# Reading a Helical Binder Against Glycine Cleavage H-Protein

Target, glycine cleavage H-protein from Lactobacillaceae (possibly one domain of it): MDNEMSYFWQEKLANGHTRIGLNDTGRQETGDIAFIDFPDNLKRLQIGQTLLSLESDKTVLELPAPITGELVQINPRLKTHPADLNSSDPAKNWIAEVK

Starting design, a 94-residue minibinder: MSEPQKRYLQFEEMKKEMKRTAQSEEGKRALREALKRIQEERPSNAEQTIAAMEPFLEVMPEEDREELIELIREGGTAKHVEQLILQVLDDVEQ

Modelled complex:
Amino acid sequence: MDNEMSYFWQEKLANGHTRIGLNDTGRQETGDIAFIDFPDNLKRLQIGQTLLSLESDKTVLELPAPITGELVQINPRLKTHPADLNSSDPAKNWIAEVK
Amino acid sequence: MSEPQKRYLQFEEMKKEMKRTAQSEEGKRALREALKRIQEERPSNAEQTIAAMEPFLEVMPEEDREELIELIREGGTAKHVEQLILQVLDDVEQ
């Protein structure tokens, strides 16, 4: 699943944390998202381990984490607004923050 | 029609069925109760999910109730139904 690492953008925040989100390629490949599922009790991201799964009008996809780090938070809007991942605005399409 | 597209349309239809009743205060209250039951009971199959939805199903018109029950049997896990309820409540409470 090494190609899915190209589905993410990464941004280092002012507080030193790293945010990851869905880039243009990832949004094009996923389509309109209806359902997002994160692993239970997710505390740490590890490269290659499942970060999330999603179901869209185009595909059912399991996305591995593109980085390793301690999970600070998941975007809290994604359960109620999965379409935020379809936005080109990184304030909306972000998935996780790690340190 | 692809399988993911069919599933997507099923999820959209479930939301439509729920939204019609959830527009009223009685419907919203009942949907919040159903959400609470799903979160507490963590249903593991469609029939358990339908049972947890009972407070909401009881206030739905019969035709809508029958349609939602069938949609849950066709494709919804409790996690799917929970997330769809959250989306419906967010839409109708704004």

What does the binder face? The target offers a strand, A34 to D37, with nonpolar F35 and I36 at its center. Around it lie acidic residues (D37, D40, E55, D57), the loop residues K58 and T59, and a helical stretch with L78, K79, T80 and P82.

The starting design meets this surface with two helices. Helix 1 brings P4, Q5, R7 and Y8; helix 5 brings K79, H80, Q83, Q87 and D90. Both chains have a K79, so watch whose is meant.

Structures and outcomes here are all computed estimates, and only experiments could confirm them. Each design alters the best design so far, and replacements are kept only when the prediction improves.

## E to K at position 25, T to V at position 49

The binder's E25 sits in helix 2 and T49 in helix 3, and neither steadily touches the target. Can replacements out here matter?

Computed binding stays about level, and the starting design remains the best so far. K25 and V49 make no steady target contact either, which probably explains the flat result.

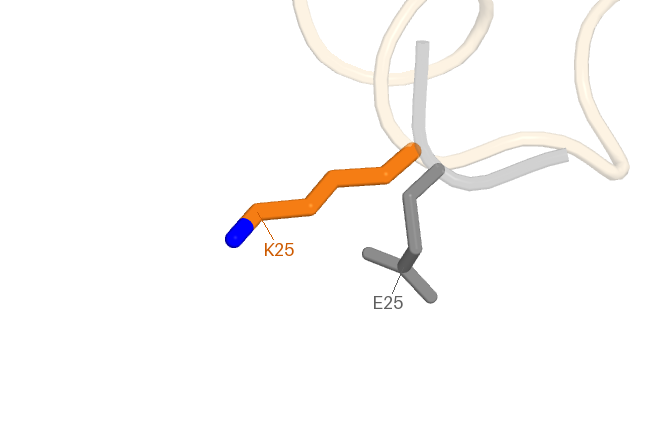
E to K at position 25, with the old side chain gray and the new one orange; no target residue is close enough to be drawn. Only one of the repeated predictions is pictured each time, with dashes for its possible hydrogen bonds; the text follows the consensus of the predictions, so the two can differ.

## P to E at position 4, Q to E at position 83

P4 packs against the target's K58 and T59. Q83, on helix 5, lies against F35 and K79 and hydrogen-bonds to the backbone of I36. What happens when both become acidic?

Computed binding goes down by a large margin, so neither replacement is kept. The model no longer places the binder reliably, leaving no contacts to interpret. Adding negative charge to a site already rich in acids may contribute, but the pair cannot be separated.

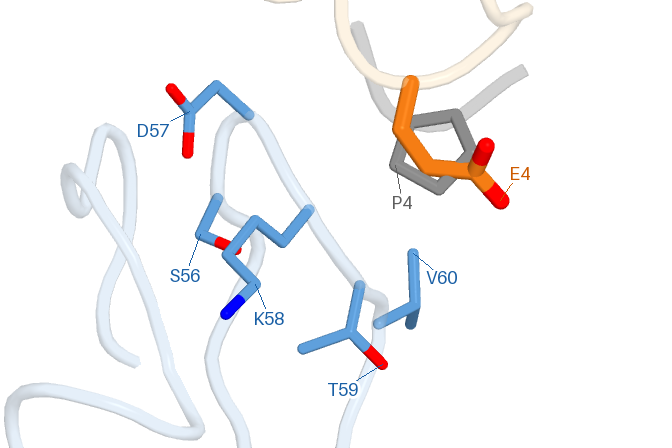
P to E at position 4, with the target's S56, D57, K58, T59 and V60.

## Q to R at position 87

Q87 packs on the target's T80 and P82. Would a longer, charged side chain do more?

This design comes out behind in the prediction, and Q87 stays. Yet R87 keeps both neighbors and adds a hydrogen bond to the backbone of the target's A34. Binder Q83 loses its packing on the target's K79, but the contacts don't clearly explain the drop.

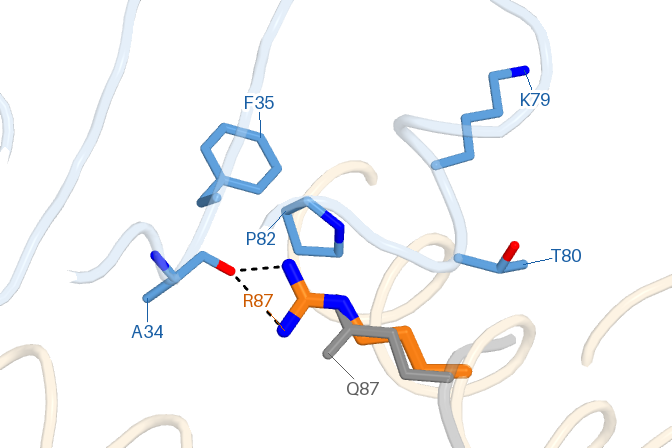
Q to R at position 87, with the target's A34, F35, K79, T80 and P82.

## R to L at position 7

R7, on helix 1, forms a salt bridge with the target's E55. Can a greasy side chain stand in for it?

Computed binding goes down, and R7 is retained. L7 only grazes E55. The likely reason is that leucine has no charge or polar group to offer an acid.

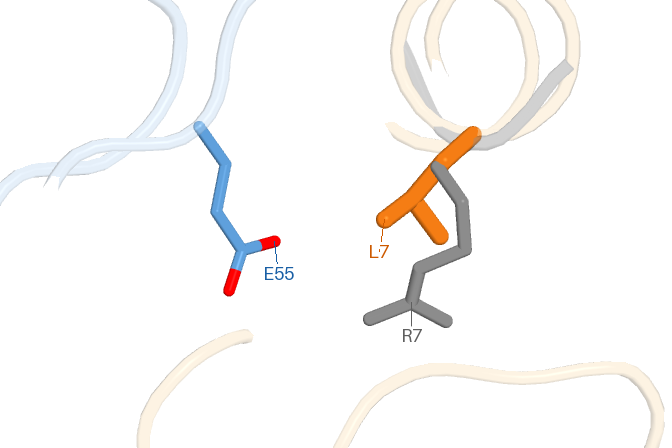
R to L at position 7, with the target's E55.

## P to R at position 4

Here P4 changes alone, giving up a small nonpolar residue that rests on the target's K58 and T59. With acids nearby, does a positive charge help?

It comes out behind in the prediction, so P4 stays. R4 does gain a salt bridge with E55 and packs on K58, T59 and V60. But the backbone-to-backbone hydrogen bond between binder Q5 and the target's D57 disappears, a loss that may outweigh the gain.

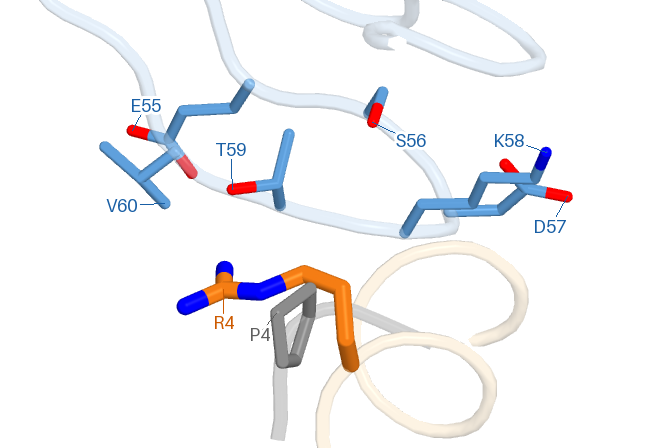
P to R at position 4, with the target's E55, S56, D57, K58, T59 and V60.

## K to Y at position 79, D to H at position 90

Binder K79 packs on the target's F35 and forms salt bridges with D37 and D40. D90, farther along helix 5, hydrogen-bonds to H81. Can aromatic rings take over?

Computed binding goes down, and both original residues remain. Y79 keeps only a hydrogen bond to D37, while H90 packs on T80. Binder F11 and L84 now reach F35, but Q83 loses its bond to the backbone of I36. A neutral tyrosine cannot replace lysine's charge beside two acids, a plausible part of the cause; the share due to H90 is unknown.

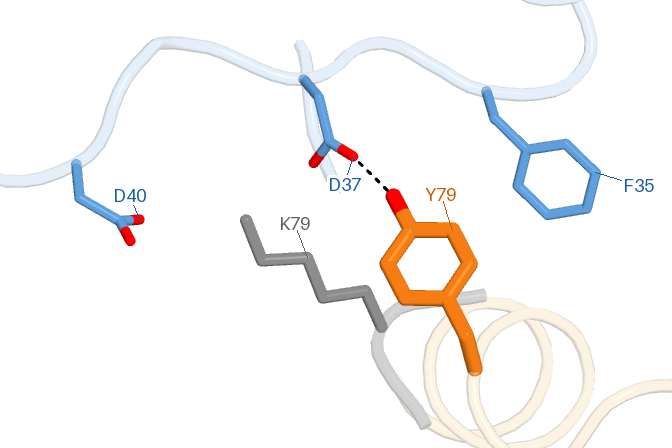
K to Y at position 79, with the target's F35, D37 and D40.

## R to V at position 7, Q to D at position 83

R7 again starts with its salt bridge to the target's E55, and Q83 with its packing on F35 and K79 and its bond to the backbone of I36. What if one loses its charge and the other gains one?

The pair falls behind in the prediction and is dropped. V7 makes no steady contact. D83 packs on F35 and pairs with the target's K79, but binder K79 loses its packing on F35 and its salt bridge with D40. The lost pairings with target acids may outweigh the new one, though the two replacements can't be judged separately.

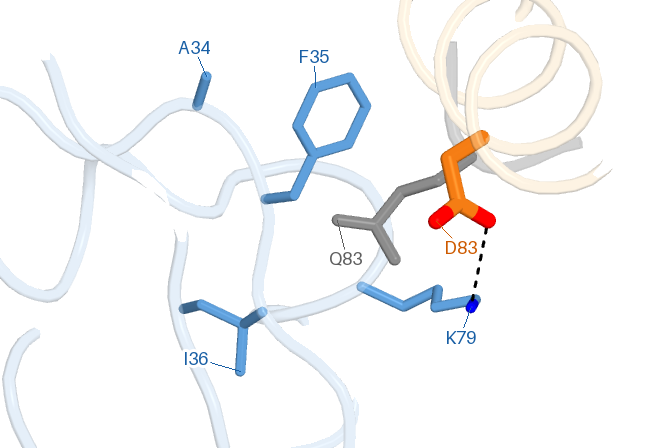
Q to D at position 83, with the target's A34, F35, I36 and K79.

## F to E at position 11

F11 lies on helix 1 and only brushes the target's A34 and E55. Does so light a contact leave room for a charge?

Computed binding drops sharply, so F11 stays. The model finds no dependable placement. Glutamate swaps a nonpolar side chain for a negative one near the target's own E55, and that is probably unfavorable.

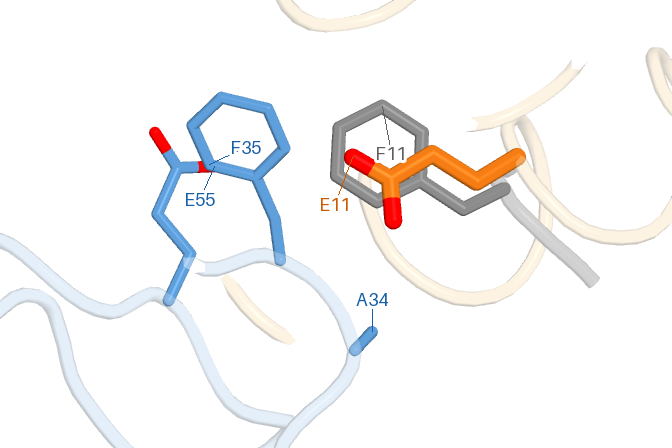
F to E at position 11, with the target's A34, F35 and E55.

## K to R at position 79, Q to F at position 83

Binder K79 packs on the target's F35 and bridges to D37 and D40. Q83 touches F35 and K79 and bonds to the backbone of I36. What if the first keeps its charge and the second trades polarity for an aromatic ring?

Computed binding goes up, and this becomes the best design so far, carrying R79 and F83 forward. R79 keeps both salt bridges and adds a hydrogen bond to the backbone of F38. F83 packs on F35, I36, K79 and P82. A large nonpolar side chain plausibly suits that patch, but this design alone cannot divide the credit.

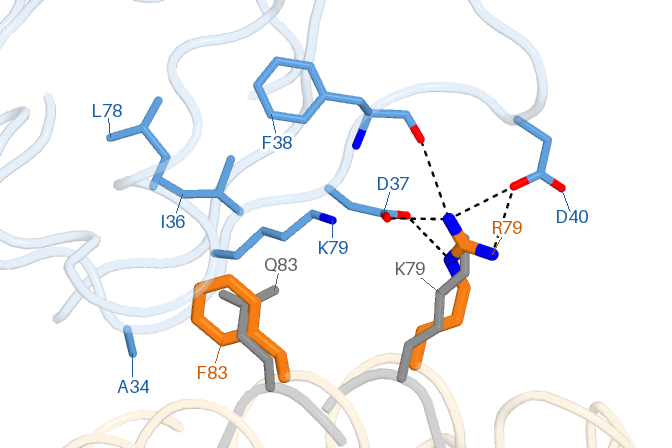
K to R at position 79 and Q to F at position 83, with the target's A34, I36, D37, F38, D40, L78 and K79.

## S to L at position 2, Q to W at position 5

S2, in the loop before helix 1, just grazes the target's D57. Q5 meets D57 through a hydrogen bond between backbones. Would bulkier side chains find more to hold?

They come out behind in the prediction, and S2 and Q5 remain. L2 has no steady contact, and W5 merely keeps the backbone bond. The contacts show no gain from the added bulk, but they don't explain the loss.

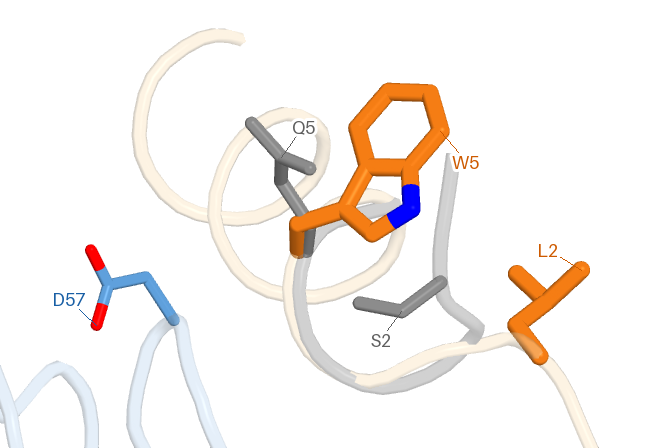
Q to W at position 5 and S to L at position 2, with the target's D57.

## F to Y at position 83

F83 packs on the target's F35, I36, K79 and P82. Tyrosine is nearly the same ring with a hydroxyl added. Is that an improvement?

Computed binding goes down, so F83 stays. Y83 hydrogen-bonds to D37 and still packs on F35 and K79, but contact with I36 and P82 is gone. The added polarity probably fits this largely nonpolar patch less well.

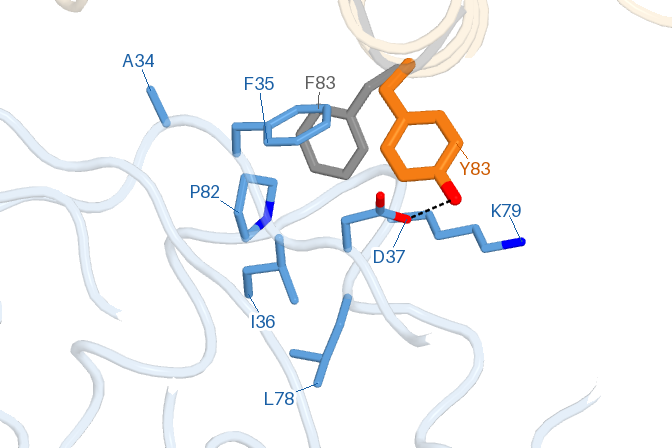
F to Y at position 83, with the target's A34, F35, I36, D37, L78, K79 and P82.

## R to K at position 79

R79 bridges to the target's D37 and D40, packs on D37 and hydrogen-bonds to the backbone of F38. Does it matter which positive side chain sits here?

Hardly, it seems: computed binding is about the same, and the best design so far keeps R79. K79 retains both salt bridges and packs on F35 and D37. The shared charge likely matters most. This also restores the original residue beside F83, which suggests that F83 accounts for most of the earlier gain.

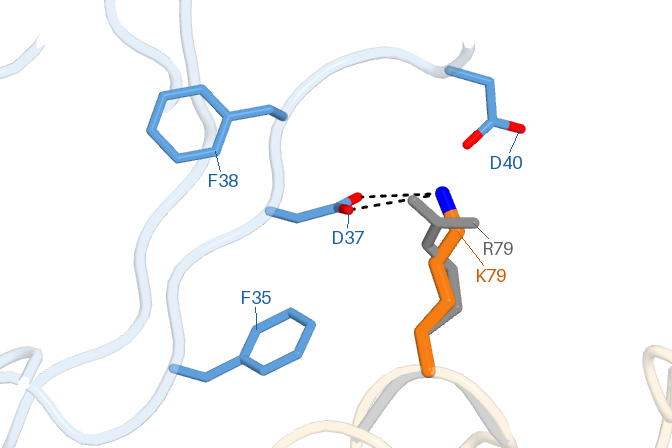
R to K at position 79, with the target's F35, D37, F38 and D40.

## P to R at position 4, H to K at position 80

P4 packs on the target's K58 and T59. H80, on helix 5, packs on F35 and E55 and hydrogen-bonds to E55. Could two positive charges exploit the nearby acids?

Computed binding falls a long way, and both replacements are discarded. No trustworthy placement emerges. K80 could still suit E55 by charge but lacks histidine's ring, a possible cost beside F35; the effects remain entangled.

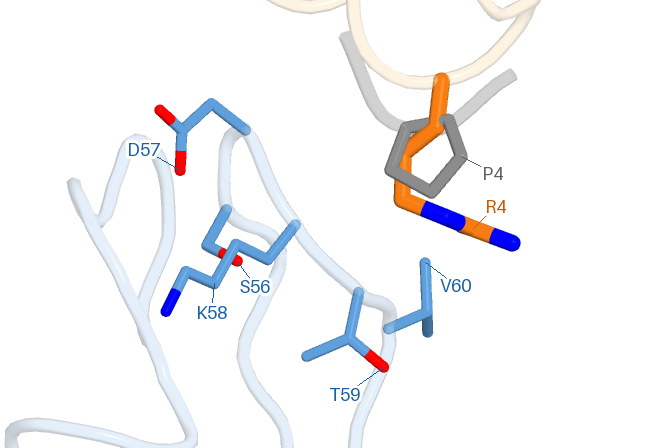
P to R at position 4, with the target's S56, D57, K58, T59 and V60.

## F to V at position 11, L to V at position 86

F11 lightly touches the target's A34, F35 and E55, while L86, on helix 5, skims K79 and T80. Both replacements stay nonpolar but are smaller. Is nonpolar enough?

The prediction puts this design far behind, so F11 and L86 stay. The model gives no reliable pose. Lost bulk may be to blame, but which position matters more is unresolved.

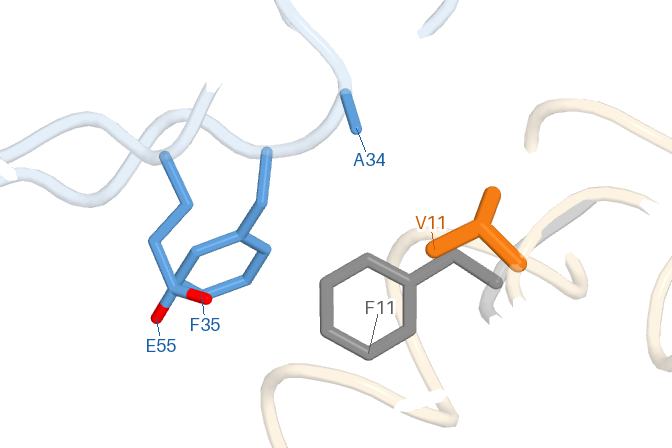
F to V at position 11, laid onto the earlier design's pose, with the target's A34, F35 and E55.

## F to M at position 11

F11 still has only its light touch on the target's A34, F35 and E55. What does a long, flexible, nonpolar side chain do instead?

This one comes out ahead in the prediction, and M11 joins the best design so far. It packs on A34 and F35, and binder Y8 gains packing on S56. Methionine probably offers the nonpolar surface this spot favors while making fuller contact.

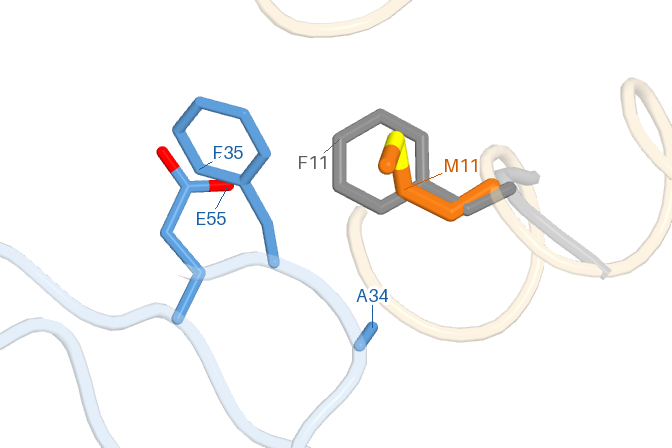
F to M at position 11, with the target's A34, F35 and E55.

## F to N at position 83, Q to E at position 87

F83 covers the target's F35, I36, K79 and P82; Q87 packs on T80 and P82. Can smaller polarity at one and a negative charge at the other hold this end together?

Computed binding collapses, and F83 and Q87 are kept. No confident placement remains. Asparagine lacks phenylalanine's large nonpolar surface, a likely contributor, although E87 may share the blame.

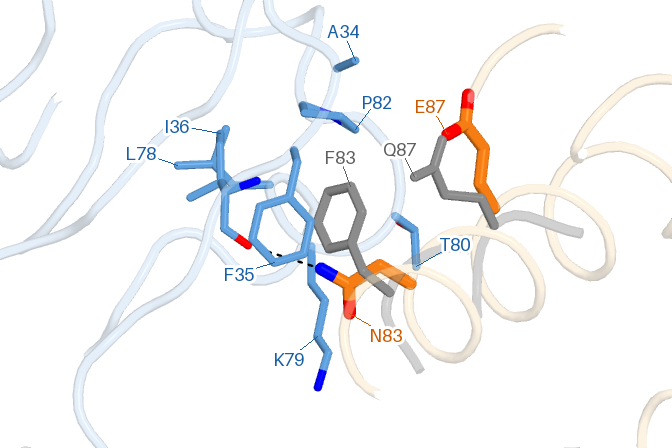
F to N at position 83 and Q to E at position 87, with the target's A34, F35, I36, L78, K79, T80 and P82.

## R to H at position 7, G to V at position 75

R7 holds its salt bridge with the target's E55. G75, in helix 4, has no steady target contact. Can histidine serve where leucine and valine fell short?

Computed binding goes up, and H7 and V75 enter the best design so far. H7 hydrogen-bonds to E55 and packs on it; V75 still touches nothing on the target. Histidine keeps a polar group for the acid, a plausible advantage, but V75 could also contribute.

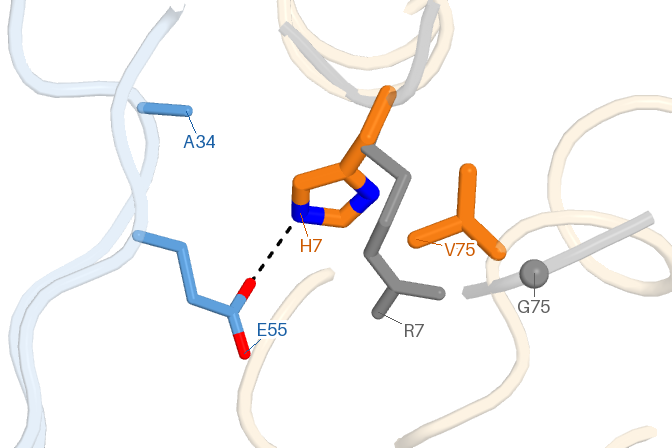
R to H at position 7 and G to V at position 75, with the target's A34 and E55.

## The Best Design Overall

That last design finishes as the best overall, far ahead of the start in the prediction. It carries H7, M11, V75, R79 and F83.

Final design: MSEPQKHYLQMEEMKKEMKRTAQSEEGKRALREALKRIQEERPSNAEQTIAAMEPFLEVMPEEDREELIELIREVGTARHVEFLILQVLDDVEQ

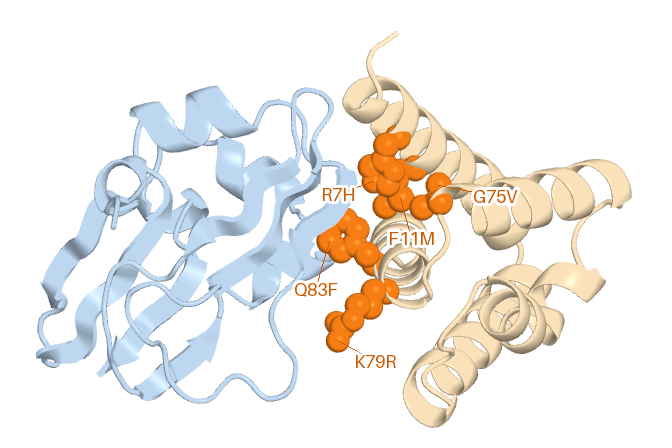
The whole final complex, with the target pale blue, the binder pale orange, and side chains that differ from the start shown as orange spheres.

## What This Target Wants From a Binder

Which positions carry the modelled interface? On helix 5, position 83 faces the target's F35, I36 and P82, and the predictions favor phenylalanine there. Tyrosine falls behind on its own; asparagine and the acids also fall behind, though always alongside another replacement. Position 79 wants a positive charge for D37 and D40, with lysine and arginine about equal.

On helix 1, position 11 favors methionine against A34 and F35. Glutamate there is strongly disfavored, and valine is doubtful, having been tried only together with a change at 86. Position 7 needs a polar partner for E55: histidine looks best, with the caveat that it arrived with V75, while leucine loses ground.

What is better left alone? Proline at 4 and glutamine at 87 each come out ahead of arginine in the prediction. H80 contacts both F35 and E55, but its importance is not isolated. Q5 meets D57 through its backbone, and a larger side chain there brought no visible new contact.

So the predictions favor nonpolar bulk over F35 and its neighbors, positive charge by D37 and D40, and a polar group at E55. They warn against putting acids in the nonpolar patch, and against assuming that one new salt bridge or hydrogen bond pays for packing lost elsewhere.